Side-chain swaps in a minibinder for CheW

The target is the bacterial chemotaxis protein CheW.

Target sequence: MGMKDIIMFEIDEERYGFPIDFVREVVEVPKIMPVPETPDFLLGIINLRGEILAVIDTKMRLGLSKTQVDDMSKLIIVESDEHKAGFLVRKLPSVIHIDEEKIVDENFSLSPKVDAKYIAGVVEEEFLVILRPEKLLSVNVD

Starting binder: NEEEKEKLYREIEEYMQEIAERGGGSSSGSYAYKFFIKLLKKSRIPKKILEEIIEELKEILEEQEQ

The two are predicted to dock like this:
Amino acid sequence: MGMKDIIMFEIDEERYGFPIDFVREVVEVPKIMPVPETPDFLLGIINLRGEILAVIDTKMRLGLSKTQVDDMSKLIIVESDEHKAGFLVRKLPSVIHIDEEKIVDENFSLSPKVDAKYIAGVVEEEFLVILRPEKLLSVNVD
Amino acid sequence: NEEEKEKLYREIEEYMQEIAERGGGSSSGSYAYKFFIKLLKKSRIPKKILEEIIEELKEILEEQEQ
Repeated sequence: MGMKDIIMFEIDEERYGFPIDFVREVVEVPKIMPVPETPDFLLGIINLRGEILAVIDTKMRLGLSKTQVDDMSKLIIVESDEHKAGFLVRKLPSVIHIDEEKIVDENFSLSPKVDAKYIAGVVEEEFLVILRPEKLLSVNVD
Repeated sequence: NEEEKEKLYREIEEYMQEIAERGGGSSSGSYAYKFFIKLLKKSRIPKKILEEIIEELKEILEEQEQ
């Protein structure tokens, strides 16, 4: 049995996280170039040391209300398969170390506000919802 | 008109790849354009906006050359 490292952040006082294996870095939010007429969760694009990345409002991507970008905002750079983007969060996220045995991936006791398709599992004693980055970076064009 | 937009999407991809190559030296290491392009296509972004994105990317590339 092993430990799983989760990058944890809060949305409306609820705990969410990405498995650390999908996270490349956490940075201050560079200037965002907005792109009109895109989905509301796409805040725009940034230039991160020569790499142009889409910036996603994490809260809106999960189906919740819009986040305002401010000086408390941080950007979690997430990569899964062949997709990479920045996920906007409020406040510096932290690493939490979770015993894998405590992760429940079916029949959740918690009733998270987030669609189950985005949820990899929950840790009930931590009130933590572990997200699926590959689903958050998935876009059906057709 | 959709043929013209497809050309513009490809041009955006090429600029994003070139910017990444100049900044990191490896085109195989950046997947940022794939997600972004899919979002642009799903949103049916007007041709004019796609052209504006291209102009912004050109400016970024020009700044990298300095």

Every structure and effect described here comes from a prediction of the complex, and none is measured.

The first candidate swaps binder lysine 34 to tyrosine and leucine 40 to asparagine, and the calculation strongly disfavors it. In the starting design, Lys34 on helix 2 forms a salt bridge with target Glu82, while Leu40 grazes target Val35 and Thr38. Tyrosine cannot supply that charge, and asparagine is much more polar than leucine. The variant has no reliable placement, so either could be responsible. The starting design remains the template for further swaps.

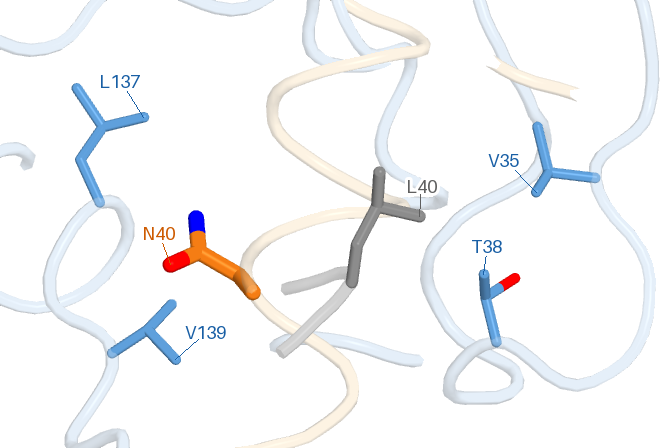
Leucine 40 to asparagine, overlaid on the earlier pose near target Val35 and Thr38, with the old side chain gray, the new one orange and target residues blue. Throughout, dashed lines are the polar contacts of just the one model drawn; the text goes by what most predictions agree on, which may be fewer bonds.

Changing lysine 34 to methionine, phenylalanine 36 to methionine and glutamate 56 to lysine scores far below the template. The salt bridge is again impossible, and a flexible chain replaces the ring that lay against target Val35, Leu42 and Ile45. Position 56, beside target Met33, also reverses charge. With the binding mode uncertain, these effects cannot be separated.

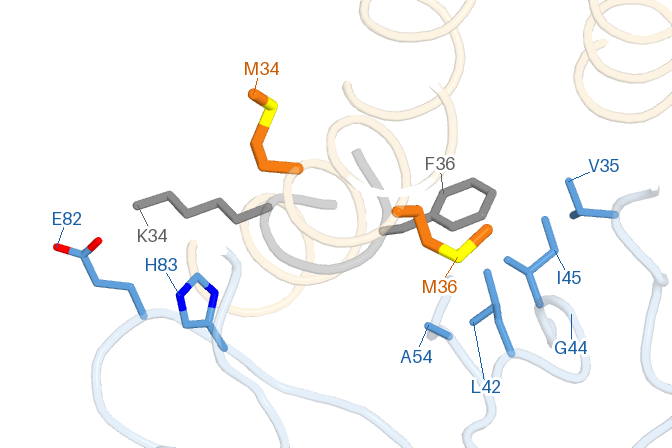
Phenylalanine 36 and lysine 34 to methionine, with target Val35, Leu42, Ile45 and Glu82.

Glycine 23 to asparagine, leucine 39 to valine and lysine 41 to aspartate are together predicted to be very harmful. Binder Gly23 skims target Arg49 and Gly50, Leu39 rests against target Phe41, Leu42 and Val139, and Lys41 has no regular partner. Valine and aspartate both suit helices poorly, so helix 2 may suffer, but there is no dependable pose to check.

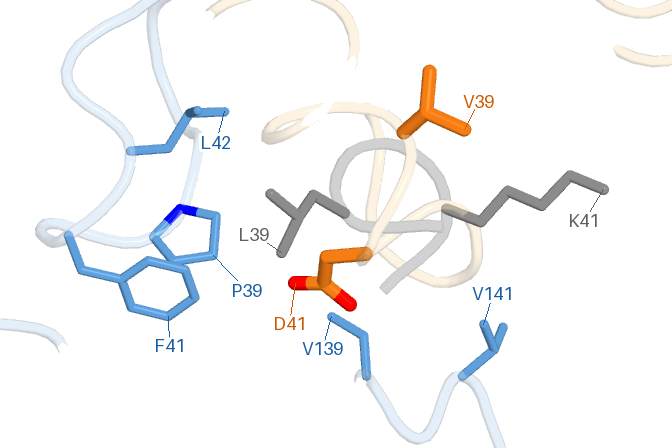
Leucine 39 to valine and lysine 41 to aspartate, overlaid on the earlier pose near target Phe41, Leu42 and Val139.

With lysine 38 to glutamate and glutamate 56 to tyrosine, the modelled interaction gets stronger. Binder Glu38 keeps the hydrogen bond to target His83 and the contact with Val139. On helix 3, Tyr56 still meets target Met33 and now reaches Ile45. A ring plausibly covers these nonpolar residues better than a carboxylate, though neither swap is tested alone. This becomes the template.

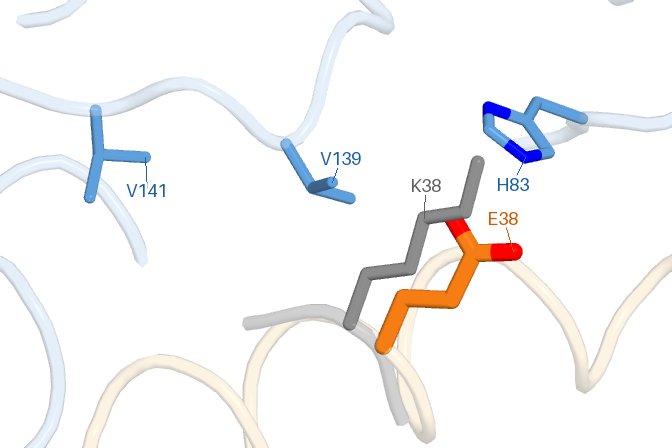
Lysine 38 to glutamate, with target His83 and Val139.

Swapping phenylalanine 35 to methionine and phenylalanine 36 to tryptophan leaves the prediction about level. Binder Met35 keeps target Ile56 and Leu137 but loses the rest of a broad patch, including Ala54, His83 and Val139. Trp36 shifts toward target Ile52 and Leu53, hydrogen bonding to the Ile52 backbone. Gains and losses may cancel, and the template stays.

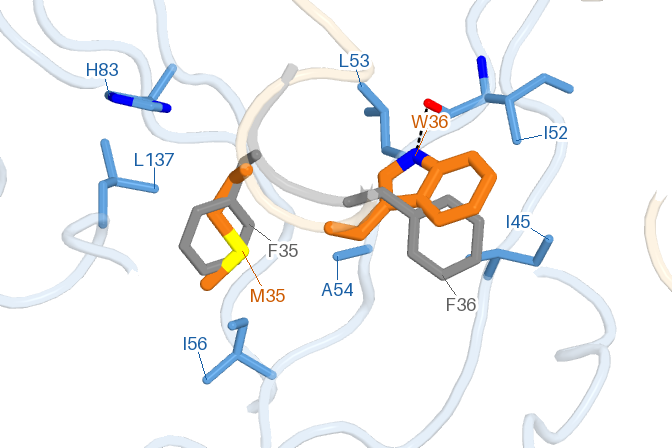
Phenylalanine 35 to methionine and phenylalanine 36 to tryptophan, with target Ile52, Leu53, Ile56 and Leu137.

The calculation favors the next candidate, alanine 32 to serine with isoleucine 45 to valine. Binder Ser32 touches target Glu51 and Leu53 just as alanine did, while the shorter Val45, in a loop, has only a loose hold near target Thr38. These contacts do not explain the gain. Both swaps carry forward.

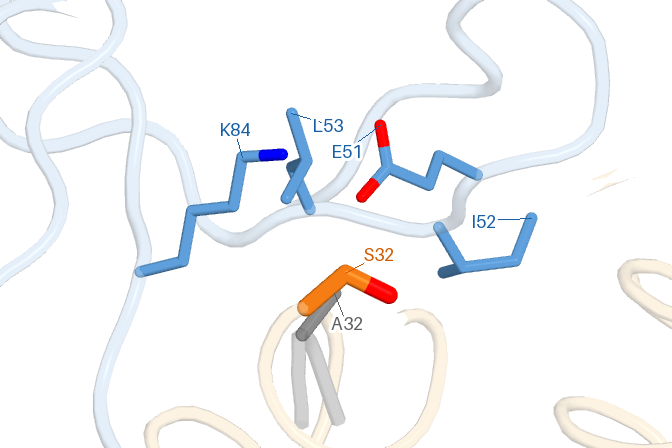
Alanine 32 to serine, with target Glu51 and Leu53.

Tyrosine 31 to lysine, lysine 34 to arginine and leucine 39 to glutamate together score above the template. Where tyrosine simply leaned on target Glu82, binder Lys31 forms a salt bridge with Glu79, hydrogen bonds to the backbone of Ser80 and Asp81, and pairs its own backbone with that of Lys84. Arg34 keeps the Glu82 salt bridge and adds a bond to that residue's backbone. Binder Glu39 trades target Phe41 and Leu42 for Val139, while Phe35 picks up Phe41.

Positive, hydrogen-donating side chains are a natural match for this acidic stretch of the target, which probably explains the gain. All three swaps enter the template.

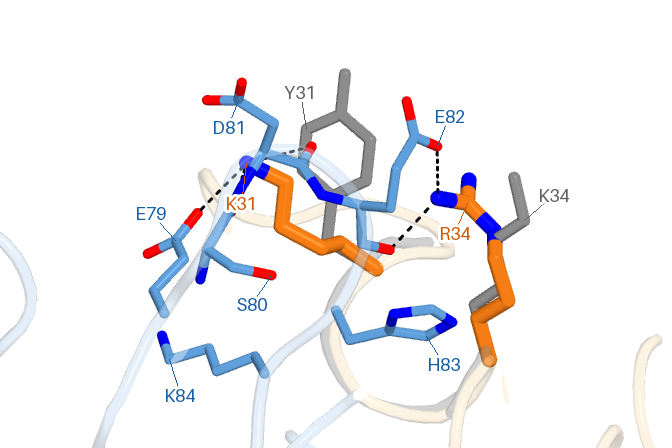
Tyrosine 31 to lysine and lysine 34 to arginine, with target Glu79 through Lys84.

Lysine 7 to arginine plus lysine 48 to arginine is predicted to be harmless, with no gain. Both keep their charge. Binder position 7 stays clear of the target and Arg48 only brushes target Glu37, so neither swap is kept.

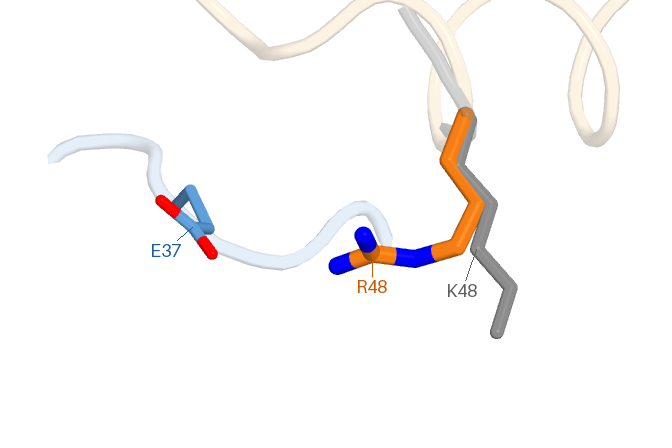
Lysine 48 to arginine, with target Glu37.

When lysine 48 to arginine accompanies isoleucine 49 to serine, the modelled interaction gets weaker. Binder Ile49 on helix 3 sits against target Pro36, which the small, polar serine hardly reaches. Arg48 has no stable contact and was tolerated in the previous candidate, so the lost nonpolar contact is the likelier cause.

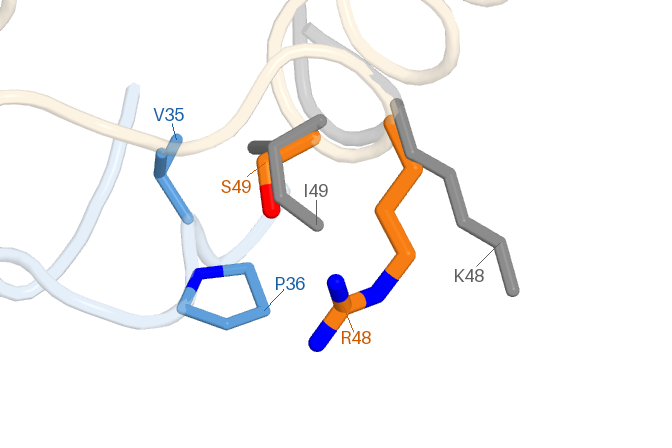
Isoleucine 49 to serine and lysine 48 to arginine, with target Val35 and Pro36.

Methionine 16 to glutamate with proline 46 to glycine is disfavored. Binder Glu16 still touches target Ile52 but brings a charge to a greasy surface, and binder Ile19 loses its contact there. Gly46 replaces proline's packing against target Glu37 with a backbone hydrogen bond and probably loosens the loop. Either could account for the drop.

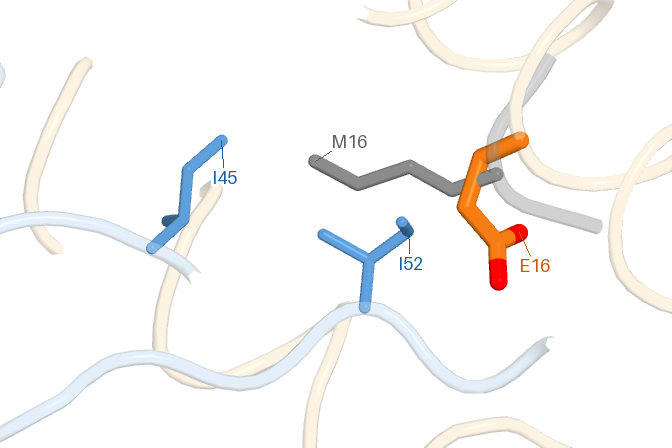
Methionine 16 to glutamate, with target Ile45 and Ile52.

Glycine 29 to alanine, serine 43 to alanine and glutamate 52 to isoleucine make little difference to the calculation. Binder Ala29 gains contact with target Glu51, but position 43 stays at the fringe of target Glu37 to Pro39, and position 52 at the fringe of Met33. Both binder phenylalanines, 35 and 36, lose a little packing. The template is unchanged.

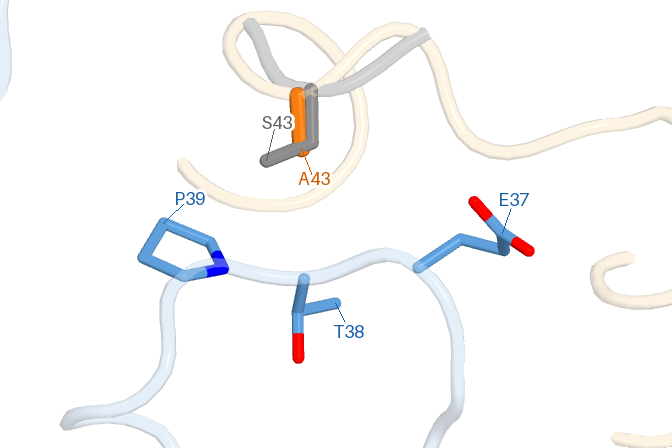
Serine 43 to alanine, with target Glu37, Thr38 and Pro39.

Lysine 48 to arginine with isoleucine 53 to valine also scores about even. Binder Val53 settles against target Val35, which isoleucine only skirted in the template, and Arg48 again finds no partner. A slightly smaller hydrophobic residue seems acceptable here, without earning a place.

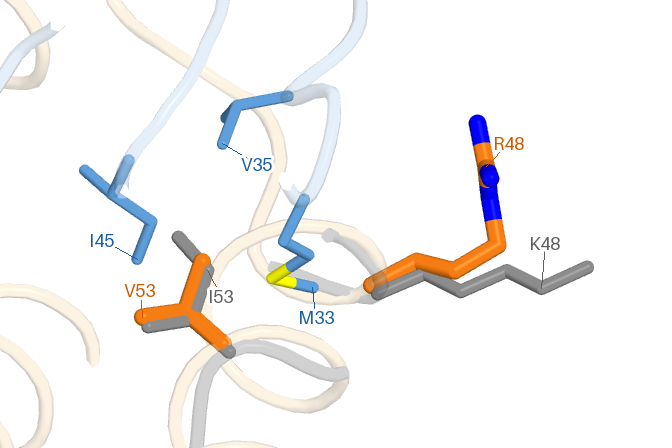
Isoleucine 53 to valine and lysine 48 to arginine, with target Met33 and Val35.

The modelled interaction gets much weaker with serine 32 to isoleucine and lysine 42 to leucine. Binder Leu42 keeps target Val139 and adds Asn140, but Ile32 loses target Glu51. Nearby, hydrogen bonds from binder Ser28, Lys31 and Arg34 to the target disappear. A bulky residue at 32 may be displacing the start of helix 2.

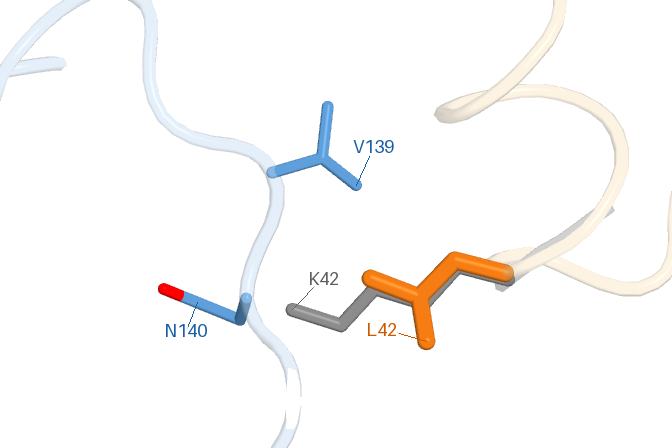
Lysine 42 to leucine, with target Val139 and Asn140.

Isoleucine 19 to phenylalanine combined with arginine 34 to leucine falls far below the template. On helix 1, Phe19 retains target Ile52 but loses Gly50. Leu34 still touches target Glu82, yet can form neither the salt bridge nor the backbone hydrogen bond. A poorer fit and the missing charge could both contribute.

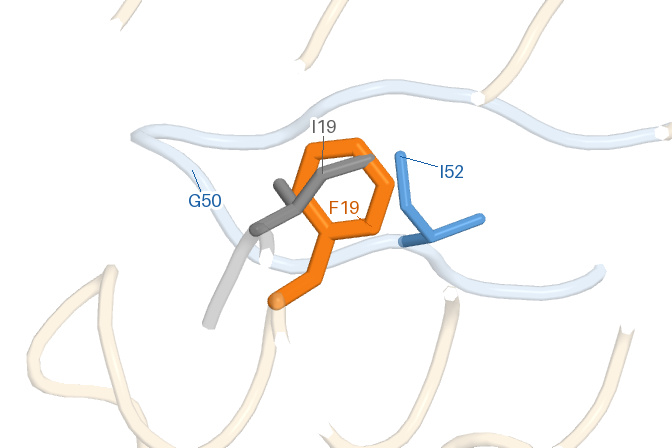
Isoleucine 19 to phenylalanine, with target Gly50 and Ile52.

For isoleucine 19 to aspartate with glutamate 52 to methionine, the prediction is heavily unfavorable. The short, charged Asp19 all but leaves target Gly50 and Ile52, and binder Arg34 loses its salt bridge. Binder Met52 does gain packing against target Met33. Since another hydrophobic residue was tolerated at 52, the aspartate is the stronger suspect.

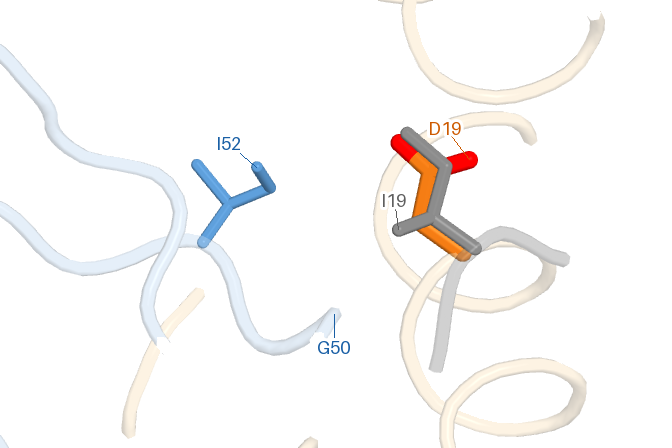
Isoleucine 19 to aspartate, with target Gly50 and Ile52.

Serine 43 to phenylalanine and isoleucine 49 to alanine are strongly disfavored as a pair. Binder Phe43 gains contact with target Pro39, while Ala49 largely gives up Pro36. This echoes the result with serine at 49, although the large ring at 43 may add to the cost.

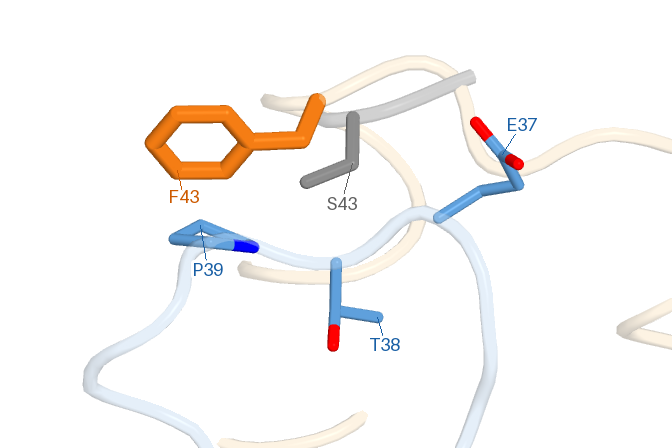
Serine 43 to phenylalanine, with target Glu37, Thr38 and Pro39.

Glycine 29 to alanine, glutamate 39 to leucine and glutamate 52 to isoleucine come out roughly neutral in the calculation. Binder Leu39 returns to target Phe41 and Leu42, and Ala29 touches Glu51. Binder Arg34 loses its contacts with target Glu82 and His83, so those are apparently dispensable when others compensate. Position 39 seems to accept either residue, and the template keeps glutamate.

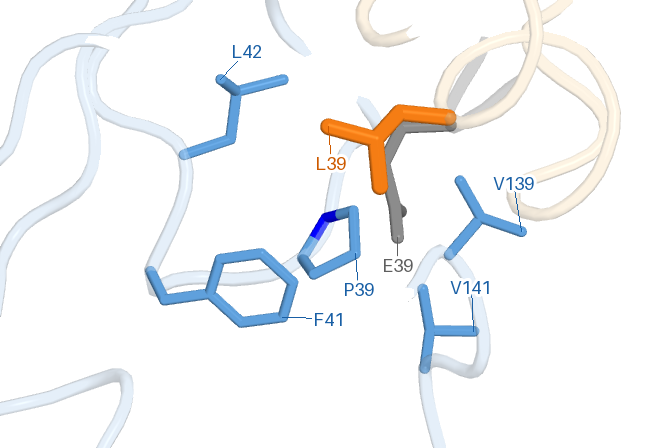
Glutamate 39 to leucine, with target Phe41, Leu42 and Val139.

Phenylalanine 35 to tryptophan with leucine 40 to asparagine is predicted to do severe harm. The template's Phe35 nestles among target Phe41, Ala54, Ile56, His83, Leu137 and Val139, where tryptophan may be too large. However, the variant cannot be placed reliably, and Asn40 was also present in the first candidate, so the ring cannot take the blame alone.

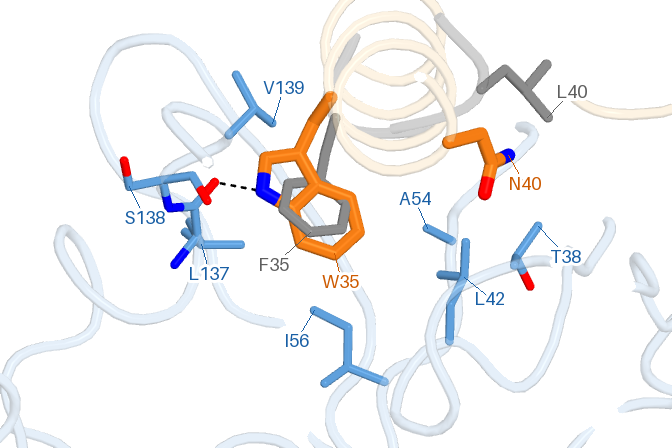
Phenylalanine 35 to tryptophan and leucine 40 to asparagine, with target Thr38, Ala54, Ile56, Leu137 and Val139.

Serine 32 to arginine with leucine 57 to phenylalanine scores far lower than the template. Binder Arg32 forms salt bridges with target Glu51 and Glu79, but sits close to the like-charged Lys84, and binder Lys31 loses its own bridge to Glu79. Phe57 keeps target Ile52 and adds Ile45. The new contacts may come at the expense of a better arrangement around Lys31.

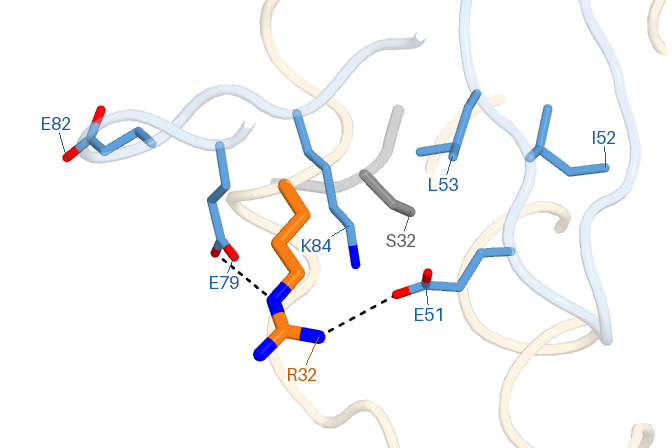
Serine 32 to arginine, with target Glu51, Glu79 and Lys84.

The best design overall is the template formed by the seventh candidate. It carries Lys31, Ser32, Arg34, Glu38, Glu39, Val45 and Tyr56, and scores far above the start with a confidently modelled interface.

Final binder: NEEEKEKLYREIEEYMQEIAERGGGSSSGSKSYRFFIEELKKSRVPKKILEEIIEYLKEILEEQEQ

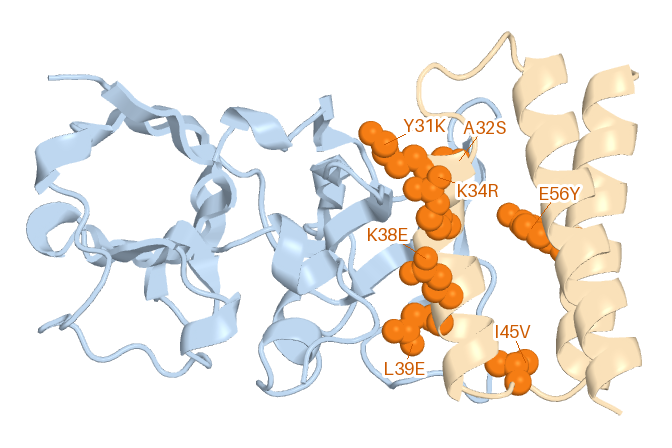
The final complex, with the target pale blue, the binder pale orange and side chains that differ from the start as orange spheres.

The predictions favor a binder that covers CheW's nonpolar surface and meets its acidic edge with positive charge. Binder Phe35 and Phe36 form the hydrophobic center, although a methionine and tryptophan pair does about as well. Around them, the favored residues are Met16, Ile19 and Leu57 against target Ile52, Ile49 against Pro36, and Tyr56 over Met33 and Ile45. At the edge, binder Lys31 and Arg34 suit target Glu79 to Glu82, Glu38 bonds to His83, and position 32 does best small.

Judging from swaps made in combination, the predictions argue against acidic residues at binder 16 or 19, shrinking 49, enlarging 32, removing the charge at 34 and placing asparagine at 40. Extra contacts at the rim bring no predicted benefit when they come with losses at these positions.